The binder covers a surface formed by a helix near the N-terminus, a nearby strand and the surrounding loops of its target, a phosphotransferase enzyme family protein from Streptomyces. All structures and binding effects described here are computed, and none is measured in a laboratory.

Target sequence: MTSPAPWPAKPQYASAVRRPTEVFSDPRLSGCEILFGATGMPLASTGRNAIVFAARTRQDERVAIRCMSREPASGGERYRALTAHRHAQPVDHGTPLVEAEWIEQGIRLSGRWWPLVLMPWIEGKLLDEAVSDLCGDRTALHHLIGNWRVVMGQLASSRICHGDLQHGNIIVGDDLRLVLVDLDAVWVPFAAQLTPGEFGHRNYQHPHRDISHWGPGADAFPALVILLSLRAVAADPSLWEARPDGEHLLFSRDDLLAPGRTKIWKSLARSPDTAVRGLAERLAGFCAGPPQAVPPLEDVLRACAAGGPPHPTYATS

Starting design, a 65-residue minibinder: MSTPELIKTRHVRNPKGEPIRLELFYMTDDDGNQFYLVSAENKRGIAWGPEYPLTDPRPARLLGR

Folding the sequences together gives this model.
Amino acid sequence: MTSPAPWPAKPQYASAVRRPTEVFSDPRLSGCEILFGATGMPLASTGRNAIVFAARTRQDERVAIRCMSREPASGGERYRALTAHRHAQPVDHGTPLVEAEWIEQGIRLSGRWWPLVLMPWIEGKLLDEAVSDLCGDRTALHHLIGNWRVVMGQLASSRICHGDLQHGNIIVGDDLRLVLVDLDAVWVPFAAQLTPGEFGHRNYQHPHRDISHWGPGADAFPALVILLSLRAVAADPSLWEARPDGEHLLFSRDDLLAPGRTKIWKSLARSPDTAVRGLAERLAGFCAGPPQAVPPLEDVLRACAAGGPPHPTYATS
Amino acid sequence: MSTPELIKTRHVRNPKGEPIRLELFYMTDDDGNQFYLVSAENKRGIAWGPEYPLTDPRPARLLGR
């Protein structure tokens, strides 16, 4: 039952952005050059709900322009709530979220103005690409793990949840610093009533999650999936080369639906890294239980370390 | 304000063997101009070709006509 959608289709956006002086309201964008890659070069991301264009401003700054092809659940209200929340924080610039600006009358087509999200272009690689480059470099992967813990701690202390943690929303810079992108599912106290329309990436979400799971604990399960995957690869690079595709790190939804019983679970149970074995056992238990029972990442790490000798790199970071 | 019309889809592989979906669209813009637009999509994103006049043979060649 798919009547004509009121929101523009991706091909309509792709055509419209070729005339930036005609279609954009913001002076930063009306003077820009949209960057179409050489033959076959993909855009940074595309999904069911949006298309993202790379552009260069007249000041030679690279930006990302996100255009929605489906109505977002809360429109710009979530972005305004996030901005208000950040401004209410102490003078602390520790949050790893990209600076995203909602422009309500951003792009004109089909006789109407449509919103867009303007972001700086973040230099770096998506998390899965970064792992491919770092596979076999145990020290670098452990630095990345440490940075992941810092990022999760910064979000928690700021009372922010990203809401859609997955490899495609995490950009790794050359210095292994992390920036989180795609803020359409962000939770903050000011937005607690703005439930998102979707639950996040299926290969990262608890197998029994539903919309009621979105809230201050929403990042706990995917944060553990990501941390465990990185640490497991650091301990055994062959796990990365054996994975089926690039739609996940080490776990697919099918693996999460069959905790302890698939090839990856059995491989992790035999990891040379005691922490990988302990975390895998805990993650499998969380998959079998209710989504609400998953503790924050640092509590899981602390409990795992208490079950065996403490490892300095976990307890003091 | 016309919905793009999907004319043809072709599935190919790049030199590394990765699947790419090619799509040919018939477009009418807000001024009533008609043209073809081709997209190439993989898991990571989508690339868009030029806007072709309806008389241009290149879209048909790209889609294997």
């Amino acid at each position: 039952m798919t009547s004509p959608a009121p929101w523009p289709a991706k091909p309509q956006y792709a055509s419209a952005v070729r005339r930036p002086t005609e279609v954009f309201s913001d002076p930063r964008l009306s003077g820009c050059e949209i960057l179409f890659g050489a033959t076959g070069m993909p855009l940074a991301s595309t999904g069911r709900n949006a298309i993202v264009f790379a552009a260069r401003t007249r000041q030679d700054e690279r930006v990302a322009i996100r255009c929605m092809s489906r109505e977002p659940a809360s429109g710009g209200e979530r972005y305004r709530a996030l901005t208000a929340h950040r401004h209410a924080q102490p003078v602390d610039h520790g949050t790893p979220l990209v600076e995203a600006e909602w422009i309500e009358q951003g792009i004109r087509l089909s006789g109407r103005w449509w919103p867009l999200v303007l972001m700086p272009w973040i230099e770096g690689k998506l998390l899965d690409e970064a792992v491919s480059d770092l596979c076999g470099d145990r020290t670098a992967l452990h630095h990345l793990i440490g940075n992941w813990r810092v990022v999760m701690g910064q979000l928690a202390s700021s009372r922010i949840c990203h809401g859609d943690l997955q490899h495609g929303n995490i950009i790794v810079g050359d210095d292994l610093r992390l920036v989180l992108v795609d803020l359409d599912a962000v939770w903050v106290p000011f937005a607690a009533q703005l439930t998102p329309g979707e639950f996040g990436h299926r290969n990262y979400q608890h197998p029994h999650r539903d919309i009621s799971h979105w809230g201050p604990g929403a990042d706990a399960f995917p944060a553990l999936v990501i941390l465990l995957s990185l640490r497991a690869v650091a301990a055994d690079p062959s796990l990365w080369e054996a994975r089926p595709d690039g739609e996940h790190l080490l776990f697919s939804r099918d693996d999460l639906l069959a905790p302890g019983r698939t090839k990856i679970w059995k491989s992790l149970a035999r990891s040379p890294d005691t922490a990988v074995r302990g975390l895998a056992e805990r993650l499998a238990g969380f998959c079998a239980g209710p989504p609400q029972a998953v503790p924050p990442l640092e509590d899981v790490l602390r409990a795992c370390a208490a079950g065996g000798p403490p490892h300095p790199t976990y307890a003091t970071s | 304000m016309s919905t793009p019309e999907l004319i043809k889809t072709r599935h190919v592989r790049n030199p590394k063997g990765e699947p790419i979906r090619l799509e040919l669209f018939y477009m009418t813009d807000d001024d009533g101009n008609q043209f073809y637009l081709v997209s190439a999509e993989n898991k990571r994103g989508i690339a868009w070709g030029p806007e072709y006049p309806l008389t241009d043979p290149r879209p048909a060649r790209l889609l294997g006509r």

Trial 1 makes the replacement L37→M in the binder's third strand, and the modelled interface improves. Leucine rests against target P11, whereas methionine lies against A14 and S15, a turn further along the helix. Its longer, unbranched side chain probably reaches this surface more easily. M37 enters the running best.

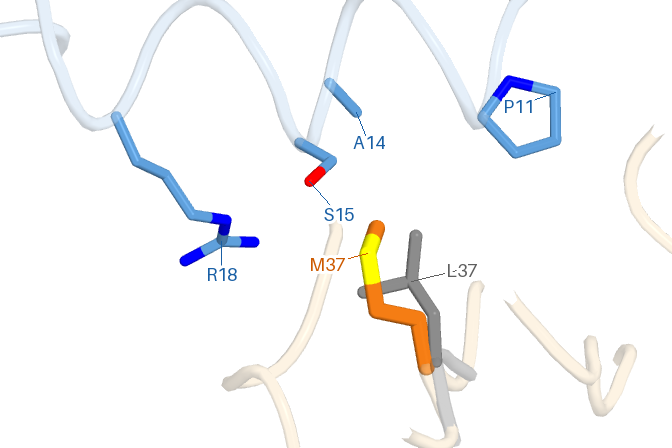
L37→M near target P11, A14, S15 and R18, with the old side chain gray, the new one orange and target residues blue. Only one of the repeated predictions is pictured each time, with dashes for its possible hydrogen bonds; some don't hold up in repeat predictions, and the text doesn't count them.

Trial 2, E41→L in the same strand, is predicted to be neutral. Glutamate only grazes target T46, and leucine makes no lasting contact, so there seems little to gain or lose. The salt bridge from binder E51 to target R18 also disappears, at no evident cost. E41 stays.

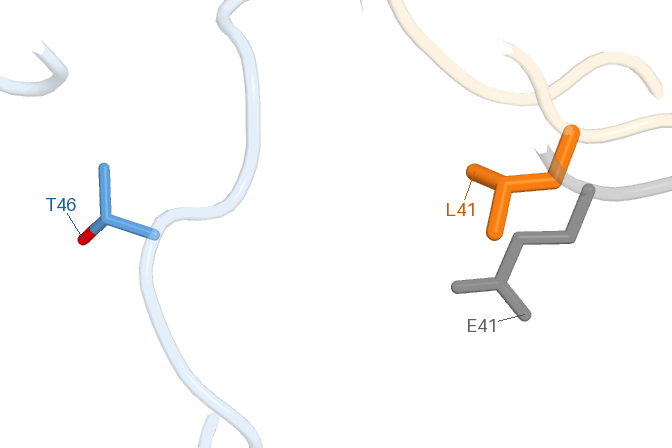
E41→L beside target T46.

In trial 3, E51→D gives a large predicted loss. This loop glutamate hydrogen-bonds to target S15, lies against R18 and forms salt bridges with R18 and R19. With aspartate, the binder cannot be placed with confidence. The charge is unchanged but the side chain is one carbon shorter, which suggests that reach matters here. E51 is retained.

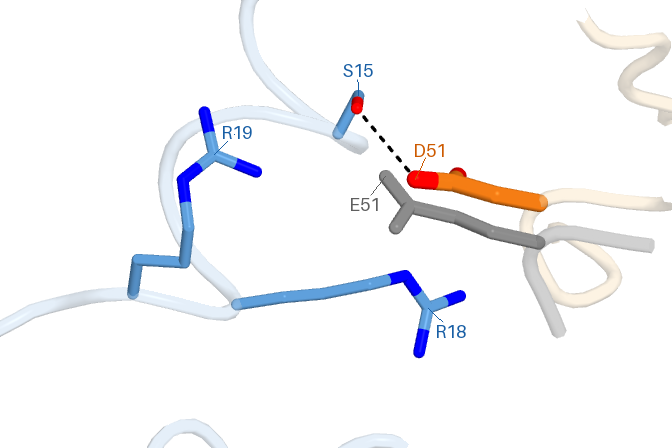
E51→D with target S15, R18 and R19.

Trial 4 combines W48→Y and G49→Y, and predicted binding is stronger. Before, the fourth-strand tryptophan covers target K10, P11, A14, F36 and I51. After a shift in pose, Y48 lies against target M41, while the loop residue Y49 takes over P11, A14 and I51 and keeps the glycine's backbone hydrogen bond to R18.

Binder G45 and A47 gain backbone hydrogen bonds to target T46 and A44, respectively, as in the pairing of strands. Binder R44 gains a salt bridge to target D128, and binder F35 loses its packing on target S15. Moving the ring along by one position may let the strands meet, but neither replacement can be credited alone. Both are carried forward.

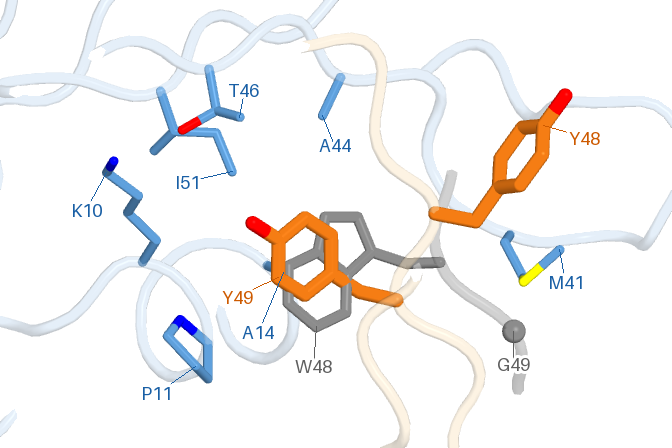
W48→Y and G49→Y among target K10, P11, A14, M41, A44, T46 and I51.

Trial 5 tests Y49→F, and the score hardly moves. Phenylalanine covers the same target residues, P11, A14 and I51, and the backbone bond to R18 persists. The ring appears to do the work on this nonpolar patch, with the hydroxyl dispensable. The running best keeps Y49.

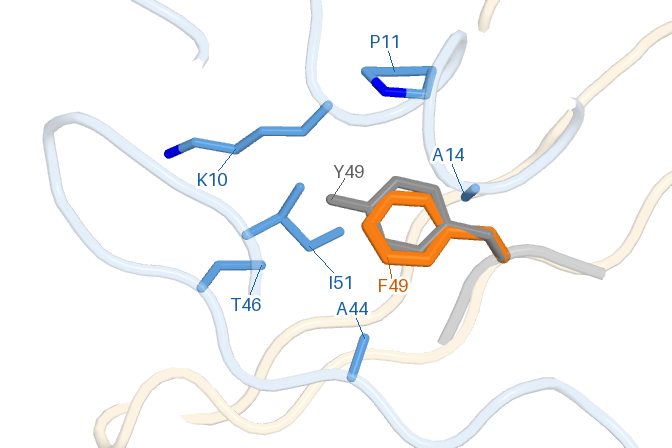
Y49→F near target P11, A14 and I51.

With E41→V in trial 6, predicted binding is essentially unchanged. In the current pose glutamate packs against target T46, and valine does too. As with leucine earlier, removing the charge seems to matter little. Valine is not adopted.

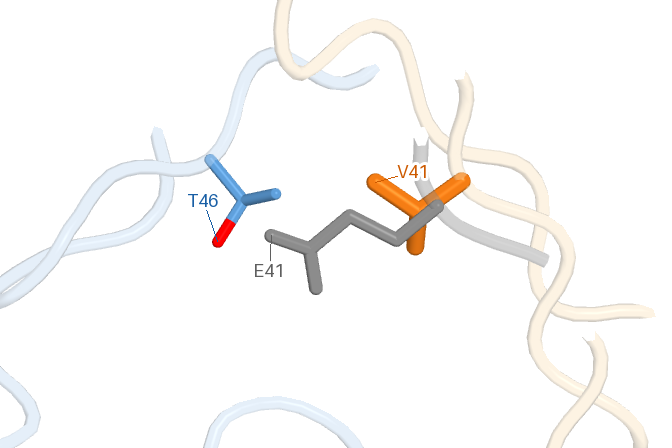
E41→V beside target T46.

Trial 7 introduces M27→W in the second strand, and the modelled interface deteriorates sharply. Methionine sits against target P11, while the tryptophan variant yields no reliable pose. A bulky, rigid indole may not fit where a flexible chain does, though no contacts are available to confirm this. M27 remains.

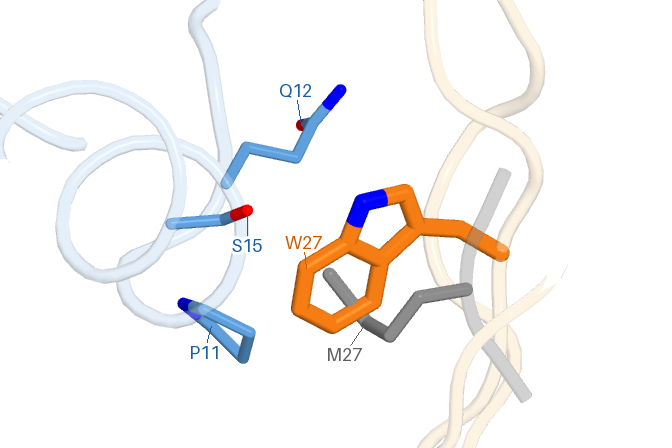
M27→W, laid onto the earlier design's pose, near target P11, Q12 and S15.

Trial 8, P4→Y in the first strand, is predicted to be beneficial. Proline touches target A9, P11 and Q12. Tyrosine keeps A9 and Q12, and binder S2 gains a side-chain hydrogen bond to Q12. The broad ring may cover the start of the helix better, or removing proline may free the backbone to position S2. Y4 joins the running best.

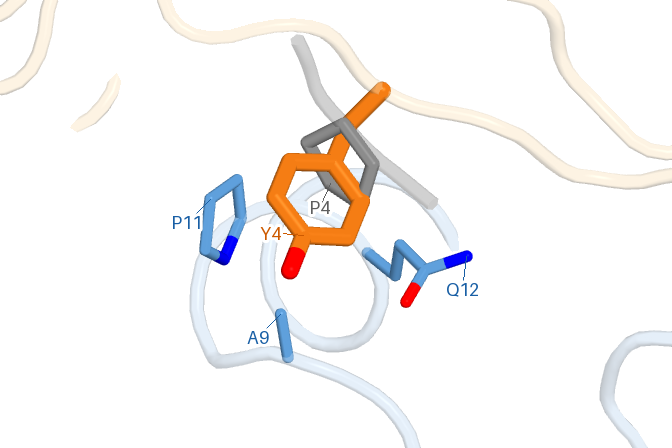
P4→Y with target A9, P11 and Q12.

Trial 9 pairs F35→Y with R44→K and is inferior by the score. In the third strand, tyrosine turns a glancing contact with target S15 into a hydrogen bond. In the loop, lysine loses arginine's salt bridge to target D128 and only brushes T46 and E129. The lost bridge may outweigh the new bond, but the two effects are not separated. Neither replacement is kept.

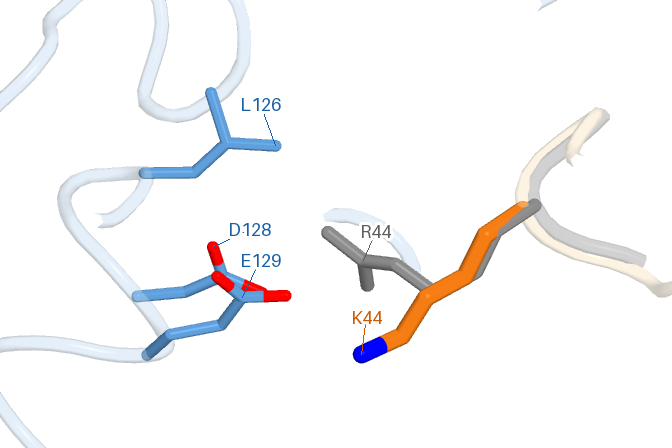
R44→K near target L126, D128 and E129.

In trial 10, A47→Y weakens predicted binding. Alanine's backbone bonds to target A44, whereas tyrosine merely skims G37 and L43. The pose shifts, bringing binder Y4 onto target P11 and binder Y48 onto P11 and A14. Meanwhile binder M37 leaves target A14, and binder E41 and G45 lose hydrogen bonds to target T46. The large ring plausibly disrupts the strand pairing, and A47 stays.

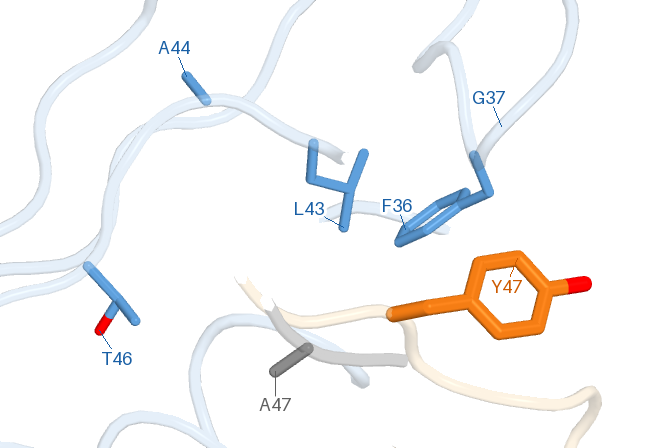
A47→Y among target F36, G37, L43, A44 and T46.

Trial 11, Y26→F with P50→L, brings no clear predicted gain or loss. Neither ring at position 26, in the second strand, holds a contact with the target. Loop position 50 trades a faint touch on target R18 for packing on M41, and binder Y4 picks up target P11. The added packing brings no net benefit, and the pair is set aside.

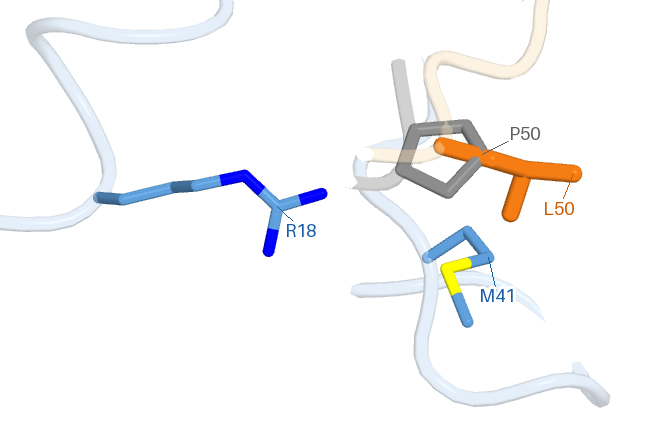
P50→L near target R18 and M41.

Trial 12 makes M1→E, which leaves the modelled interface about as good as before. Methionine has no persistent partner in the running best, while glutamate rests against target S110. A contact from a presumably mobile chain end may be worth little. M1 is kept.

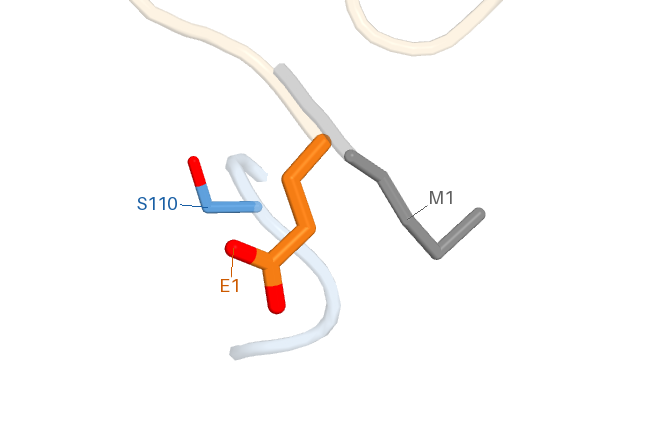
M1→E beside target S110.

For trial 13, P50→L and R65→L together are predicted to be neutral. L50 again moves from the edge of target R18 onto M41, and binder I46 gains contact with target S45. The C-terminal residue stays clear of the target as either arginine or leucine. Both pairings thus suggest that reaching M41 from position 50 adds little, and the running best stands.

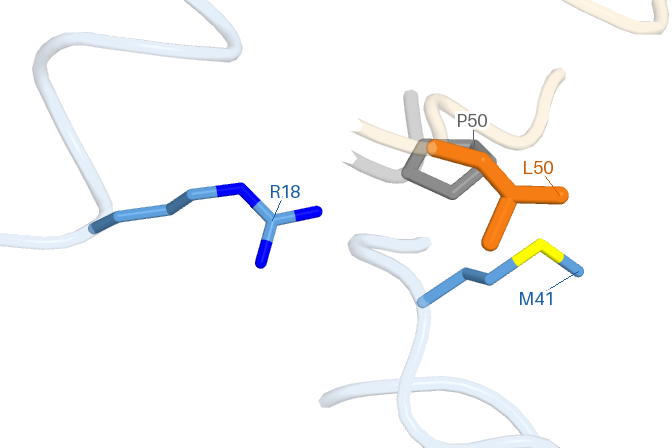
P50→L with target R18 and M41.

Trial 14, R13→K in the first strand, is predicted to be deleterious. Neither side chain has a stable target contact, so direct interactions do not explain the result. The pose nevertheless shifts, and binder Y48 gains target A14 and I51. As in trial 10, binder M37 leaves target A14, and binder E41 and G45 lose their bonds to target T46. Arginine may support the binder's own shape, and it is retained.

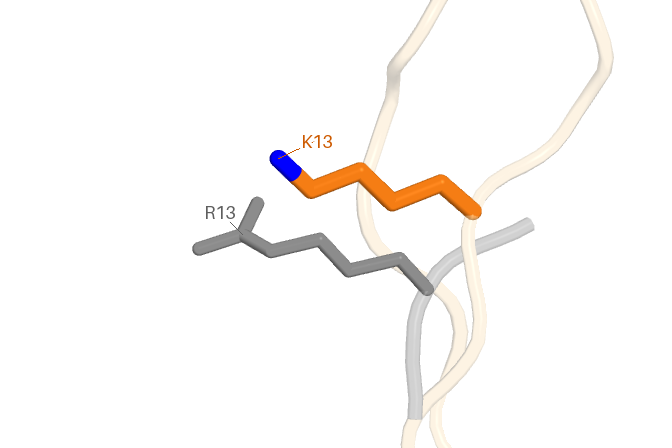
Close-up of R13→K, with no target residue near enough to be drawn.

The best design overall comes from trial 8 and carries P4→Y, L37→M, W48→Y and G49→Y. It is far superior to the start by the score, and its predicted interface is confident.

Final design: MSTYELIKTRHVRNPKGEPIRLELFYMTDDDGNQFYMVSAENKRGIAYYPEYPLTDPRPARLLGR

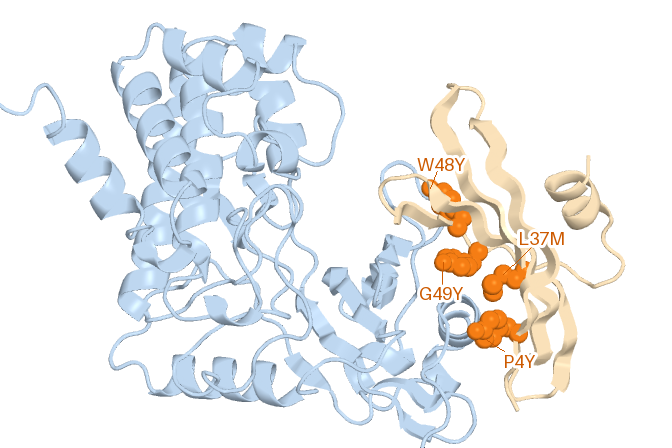
The whole final complex, with the target pale blue, the binder pale orange and side chains that differ from the start as orange spheres.

The predictions favor a binder that covers the target's nonpolar patch at P11, A14 and I51, using an aromatic ring at binder position 49 (tyrosine or phenylalanine, alongside Y48), methionines at 27 and 37, and F25. At the edge, binder Y4 and S2 engage target Q12. They also favor backbone pairing of binder G45 and A47 with target T46 and A44, with a small side chain at 47. The preferred charged residues have long reach: binder E51 toward target S15 and R18 and, less certainly, binder R44 toward target D128.

Binder positions 1, 26, 41, 50 and 65 tolerate the replacements tried, without predicted gain. The changes to avoid are bulky rings at 27 or 47, a shorter acid at 51, and lysine at 13, even though that position lies off the interface.